# Substitutions in a minibinder designed against a cyclopropane-fatty-acyl-phospholipid synthase

Target sequence: MDKMKDFFNNLAEDWDNHSKGDPEKMERIFKTAELKDNSKILDIACGTGVLEEFLLKHNPHSILAVDLSEKMIEKAKSKYKDPKITFLCENVFNLKNEKFDFIIVYNAFPHFLEPQKFIEHISTLLNENGQFVICHGMGRKHLNDHHKRTANEISLGLKPASEVAELISSHFNIKSVIEEEHIYIVYGTKK

Starting binder sequence: QDYMFYYPENRERYEELREKVEDLREEGVLDAAEVERILQFFRDFIREGNTPVEAARKLAEIYQ

The target was a cyclopropane-fatty-acyl-phospholipid synthase from Clostridiaceae, or possibly one domain of it, and the binder was a three-helix protein of 64 residues. The site included the target's helical N-terminal region, where Met4, Phe7, Phe8, Leu11, Ala12 and Trp15 formed a nonpolar surface bordered by Lys3, Lys5 and Asp16. All three binder helices touched this surface. The binder's opening loop and first helix also reached target residues further along the chain, including Met72, Asn107, His111 and Arg149.

All structures and binding outcomes described here were computed, and none was measured. At each step, a script made one or more substitutions in the incumbent, the best design up to that point.

## The target's N-terminal surface

Step 1 introduced Q1L and L24Y, and the predicted binding call was essentially no change. Binder Gln1 had only grazed target Ile154, and Leu1 found no lasting partner. Tyr24, in the first helix, lay against target Met4 and Phe7 just as leucine had, suggesting that the position could hold an aromatic ring without profiting from it. The starting design remained the incumbent.

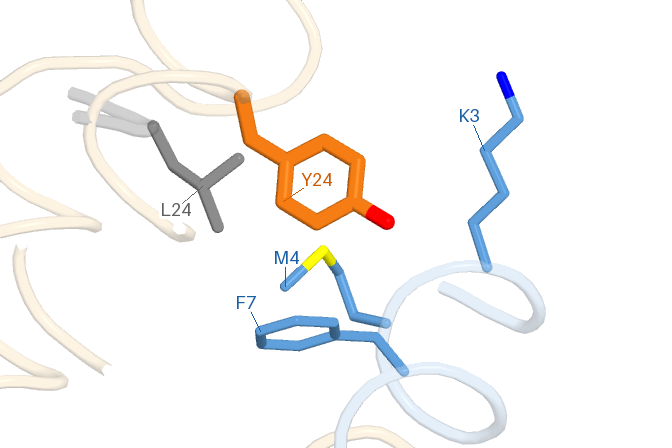
L24Y is shown with the old side chain in gray, the new one in orange, and target Lys3, Met4 and Phe7 in blue. The close-ups each come from a single predicted structure, whose polar contacts are dashed; some don't hold up in repeat predictions, and the text doesn't count them.

Step 2 paired A56T with L59I, and against the incumbent the predicted binding was weaker. In the binder's third helix, Ala56 had rested on target Ala12 and Trp15, and Leu59 on target Phe8. The variant could not be placed reliably on the target, so its contacts offered no explanation. Both new residues branch at the β-carbon and may have suited the helix poorly, but neither was tested alone. Both were discarded.

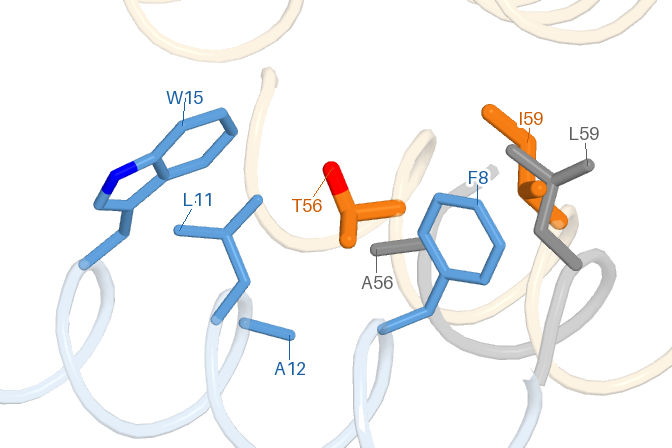
A56T and L59I are shown with target Phe8, Leu11, Ala12 and Trp15.

In step 3, V29E and A56L, when placed in the incumbent, seemed inconsequential for predicted binding. Glu29, in a binder loop, kept valine's contact with target Lys3 and added a salt bridge to it. Binder Leu56 reached target Leu11 as well as Ala12 and Trp15. Nearby, binder Arg57 met target Ala12 but lost its salt bridge to Asp16, and binder Ala60 left target Phe8. The gains and losses may have cancelled, and neither substitution was kept.

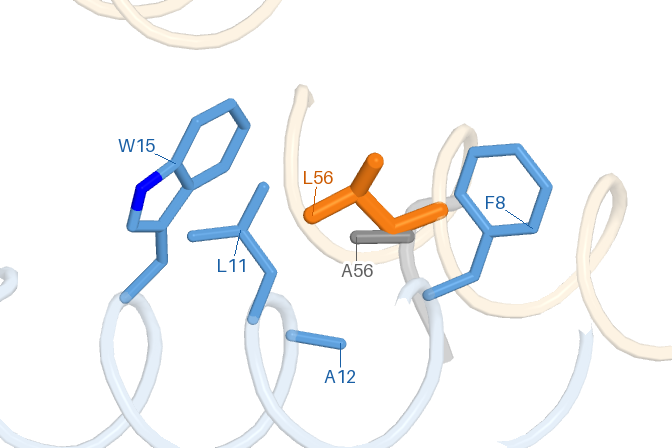
A56L is shown with target Phe8, Leu11, Ala12 and Trp15.

## The start of the first helix and the end of the third

Step 4 made the single substitution P8Y, and the computed verdict was stabilizing for binding. Pro8, at the start of the binder's first helix, had contacted target Asn107. Tyrosine preserved that contact and extended to Met138 and Leu143 in a target loop. Its large ring probably covered nonpolar surface that the compact proline could not reach. This variant became the incumbent.

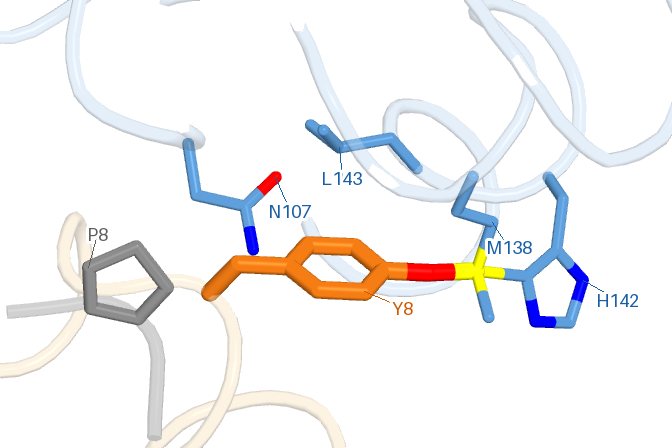
P8Y is shown with target Asn107, Met138, His142 and Leu143.

For E12V with A60I, in step 5, the modelled binding call was no appreciable change. Binder Glu12, in the first helix, had made only glancing contact with target Met138 and His146, whereas Val12 lay against target Arg140. In the third helix, Ile60 extended alanine's contact with target Phe8 to Lys5 and Asn9. Touching more of the target was therefore not enough to improve the prediction, and the incumbent stood.

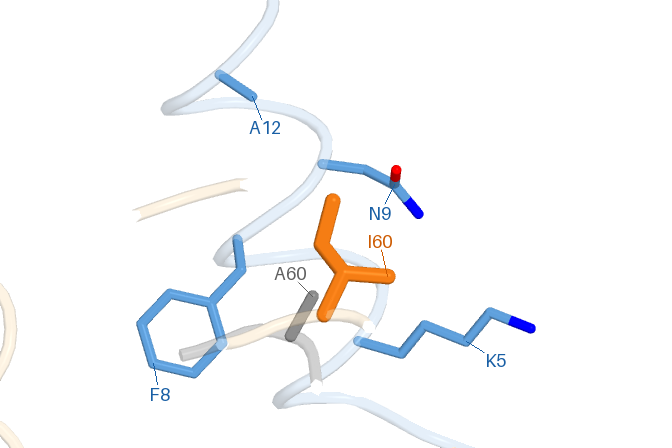
A60I is shown with target Lys5, Phe8, Asn9 and Ala12.

Step 6 combined Y7N with E12V, and relative to the incumbent the predicted binding was far stronger. Tyr7, in the binder's opening loop, had contacted target Gly47, Asp67 and Met72, with a hydrogen bond to Asp67. Asn7 gave these up and merely brushed target Asn107. The binder shifted on the target, and Val12 replaced glutamate's marginal contacts with nonpolar packing against target Met138 and Leu156.

In the new pose, binder Tyr8 gained a backbone-to-backbone hydrogen bond with target Asn107, a hydrogen bond to the backbone of Ser155, and contact with Leu156. Binder Met4 left target Met72, while binder Glu16 stopped packing against target Trp15 and moved away from the like charge of Asp14. Removing the bulky Tyr7 may have let the helix settle where valine was useful, although neither substitution was isolated. Both were carried forward with P8Y.

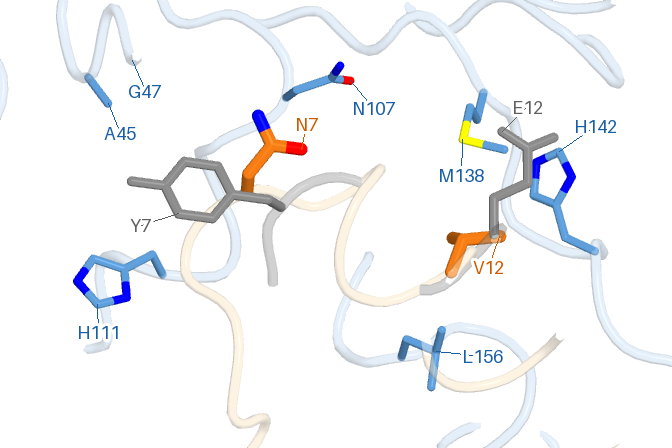
Y7N and E12V are shown with target Ala45, Gly47, Asn107, His111, Met138, His142 and Leu156.

## Along the first helix

In step 7, E15I appeared unfavorable to modelled binding when placed in the incumbent. Binder Glu15 had lain against target Leu143 and Leu156 while forming a salt bridge with Arg149. Isoleucine kept none of these interactions and contacted target Glu153 instead. Binder Arg18 gained a salt bridge to Glu153, but the hydrogen bonds from binder Tyr8 to target Ser155 and from binder Arg13 to target His18 disappeared. Glutamate probably suited this position because it offered both a carbon stem for packing and a charged tip. It was retained.

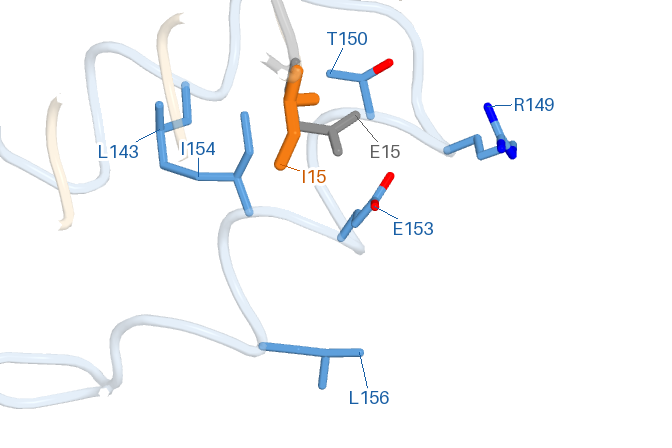
E15I is shown with target Leu143, Arg149, Thr150, Glu153, Ile154 and Leu156.

The substitution in step 8 was E22L, and the computed verdict was neutral for binding. Leucine made firmer contact with target His147, which binder Glu22 had scarcely reached. Binder Arg18 gained a salt bridge to target Asp145 and contact with Arg149, and binder Glu19 gained a hydrogen bond to target His146. In exchange, binder Glu15 left target Leu156, and the hydrogen bonds to target Ser155 and His18 were again absent. Losing those bonds thus did not always lower the prediction. The incumbent was unchanged.

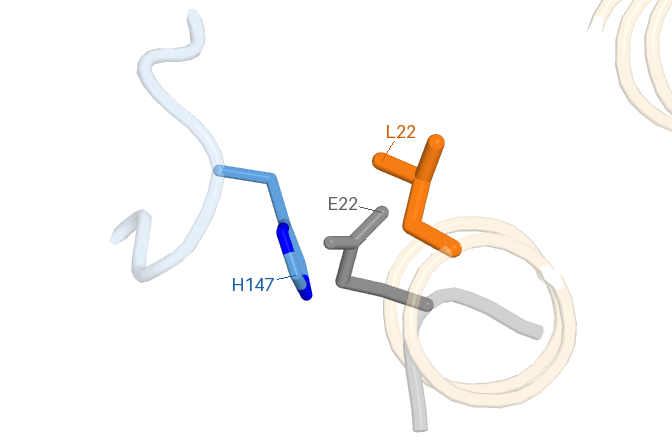
E22L is shown with target His147.

## The binder's loops and the first helical turn

Step 9 introduced N7L and Y8P, and the predicted binding call was a large loss. Binder Tyr8 had nestled among target Asn107, His136, Leu156 and Leu158, with hydrogen bonds to the backbones of Asn107, Gly139 and Ser155. The pose shifted, leaving Pro8 against target Ala108 and His111. Binder Leu7 exchanged asparagine's faint contact with target Asn107 for a backbone hydrogen bond to His111.

Binder Glu9 also lost target Met138, and binder Arg11 and Val12 lost their packing against target Leu156. Binder Glu16 returned to target Trp15 and the like-charged Asp14, while binder Glu48 gained a backbone hydrogen bond to target Lys71. Removal of the tyrosine was a plausible cause of the decline, though N7L may have contributed. Neither substitution was kept.

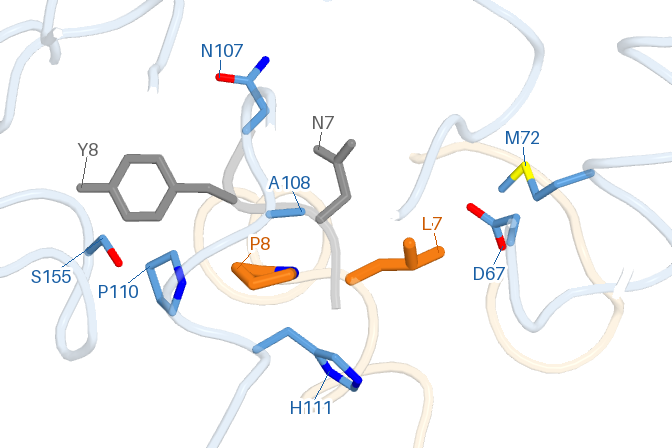
Y8P and N7L are shown with target Asp67, Met72, Asn107, Ala108, Pro110, His111 and Ser155.

Step 10 compared G49W with the incumbent, and its predicted binding was far weaker. Gly49, in the loop before the binder's third helix, had made a backbone hydrogen bond to target Lys75. Tryptophan lost that bond and lay against target Ser69 and Lys71. Binder Asn7 and Glu9 gained hydrogen bonds to the target's Asn107 backbone and Ser19, respectively, but Glu9 left target Met138, the bonds to target Ser155 and His18 lapsed, and binder Glu19 approached the like charge of target Asp145. Glycine permits backbone angles that other residues resist, so the loop may have needed its flexibility or its small size. Gly49 was retained.

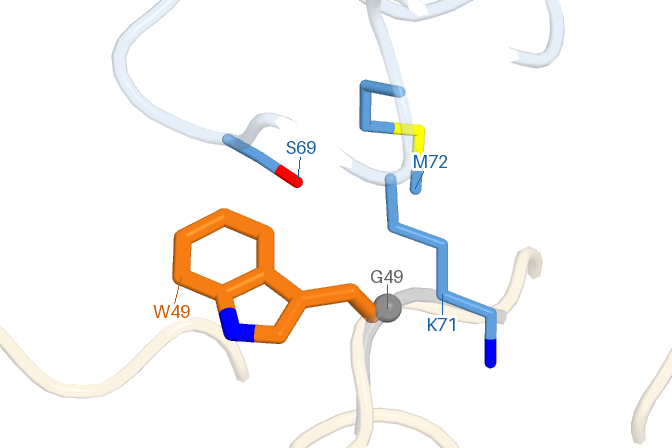
G49W is shown with target Ser69, Lys71 and Met72, with the old binder superimposed on the new pose.

In step 11, Y8P and L30I together seemed strongly unfavorable to computed binding. Ile30, in a binder loop, contacted target Met4 as leucine had. Pro8 still touched target His136 and Leu158, but lacked tyrosine's hydrogen bonds and its packing against Asn107 and Leu156. Binder Val12 moved from target Leu156 to Leu143, which binder Glu15 left, and binder Glu16 again leaned on target Trp15. Proline has neither a backbone NH nor a hydroxyl, which may explain why both variants restoring it fared poorly, in keeping with the isolated gain from P8Y. The incumbent stood.

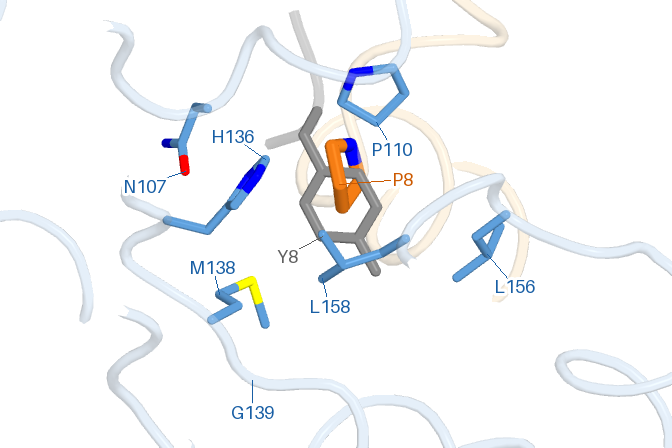
Y8P is shown with target Asn107, Pro110, His136, Met138, Gly139, Leu156 and Leu158.

## The middle of the first helix

Step 12 tested R18Y, for which the modelled verdict was neutral. Binder Arg18 had sat close to the like charge of target Arg149, whereas tyrosine rested against target Lys148. Binder Glu26 gained contact with target His147, but the salt bridge from binder Glu15 to target Arg149 was lost, along with the hydrogen bonds to target Ser155 and His18. Relief of repulsion may have balanced these losses, or the salt bridge alone may have mattered little. The substitution was not kept.

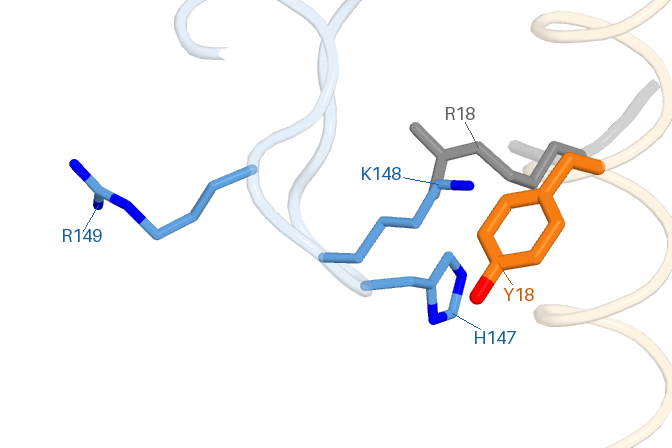
R18Y is shown with target His147, Lys148 and Arg149.

For V21L, in step 13, the predicted binding call was no real change. Valine and leucine both contacted target Phe7, so the larger side chain found no new partner. The hydrogen bond from binder Arg13 to target His18 disappeared without evident cost, suggesting that it contributed little. The incumbent kept Val21.

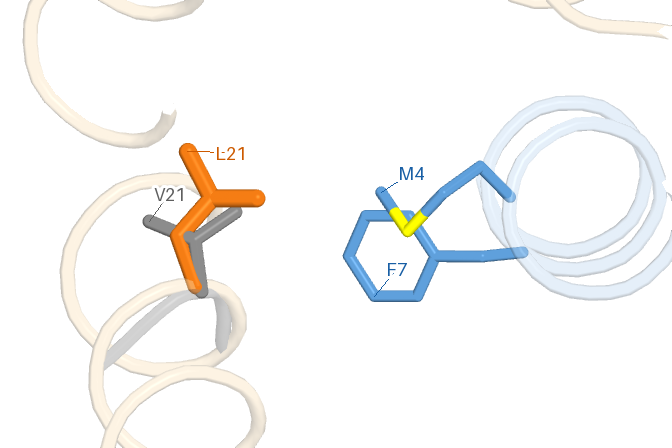
V21L is shown with target Met4 and Phe7.

## Around target His111, Met138 and Trp15

Step 14 set Y6L against the incumbent, and the computed binding was far weaker. Both side chains contacted target His111 from the binder's opening loop, so the local contacts did not explain the size of the loss. Elsewhere, binder Tyr8 lost target Leu156 and its bond to Ser155, and binder Arg13 lost target His18. Binder Glu16 moved against target Trp15 and near the like-charged Asp14. The aromatic ring may have fitted the histidine better and helped to position Tyr8. Tyr6 was retained.

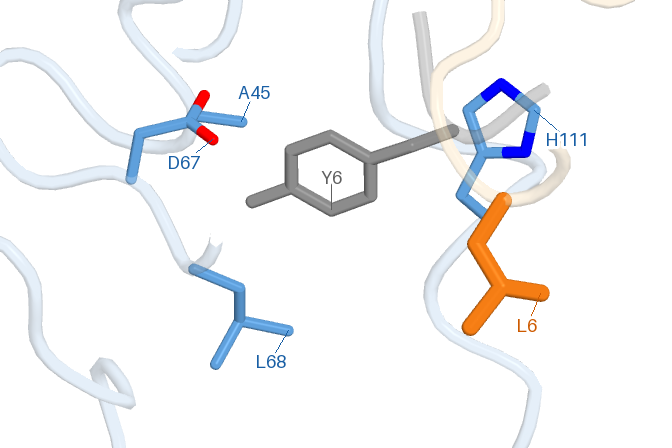
Y6L is shown with target Ala45, Asp67, Leu68 and His111.

In step 15, V12L and V53K, placed in the incumbent, appeared unfavorable to predicted binding. Binder Leu12 kept valine's contacts with target Met138 and Leu156 and added Leu143. In the third helix, Val53 had touched target Trp15 and Asp16. Lysine formed a salt bridge with Asp16 and a hydrogen bond to target Ser19, but left Trp15. Binder Glu19 also approached target Asp145, and the bond to target His18 was lost. The new polar interactions may not have repaid the lost packing on tryptophan, or leucine may have crowded its site. The two effects were not separated, and both substitutions were discarded.

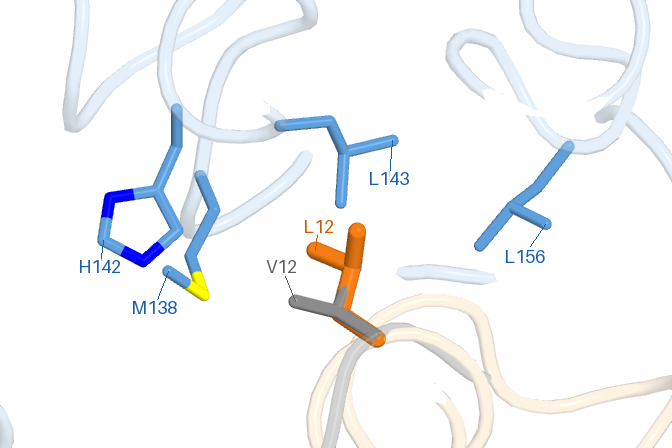
V12L is shown with target Met138, His142, Leu143 and Leu156.

## The complete interface

The best design overall was the incumbent from step 6, carrying Y7N, P8Y and E12V. It was predicted to bind far better than the starting design, and its interface was modelled with confidence.

Final binder sequence: QDYMFYNYENRVRYEELREKVEDLREEGVLDAAEVERILQFFRDFIREGNTPVEAARKLAEIYQ

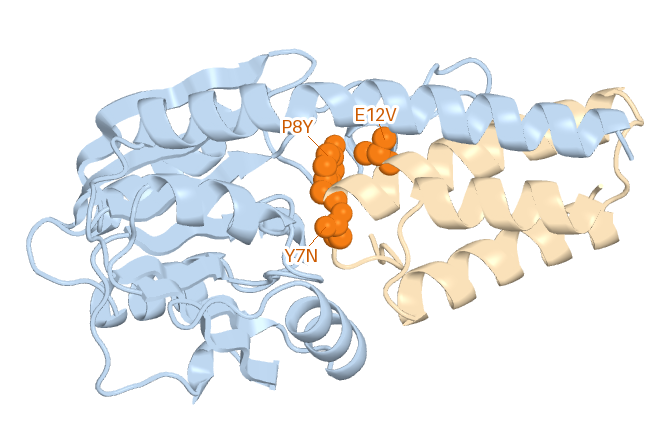
The final complex is shown with the target in pale blue, the binder in pale orange, and the side chains that differ from the start as orange spheres.

The predictions favored tyrosine at binder position 8, where it combined packing against target Asn107, His136, Leu156 and Leu158 with hydrogen bonds to the target backbone. Around it, they favored tyrosine at position 6 against target His111, and a small polar residue at position 7 paired with valine at position 12, the latter against target Met138 and Leu156. Glutamate suited position 15 beside target Leu143 and Arg149, and glycine suited position 49 beside target Lys75.

The target's N-terminal surface was covered by largely nonpolar side chains at binder positions 17, 21, 24, 30, 38, 42, 52, 53, 56, 59, 60 and 63. Variants with larger residues at 21, 24, 56 or 60 brought no predicted benefit. The predictions argued against proline at 8, leucine at 6, isoleucine at 15 and tryptophan at 49, and, as pairs, against A56T with L59I and V12L with V53K. Overall, they favored keeping the nonpolar cover intact while seating the start of the binder's first helix closely among the target's loops.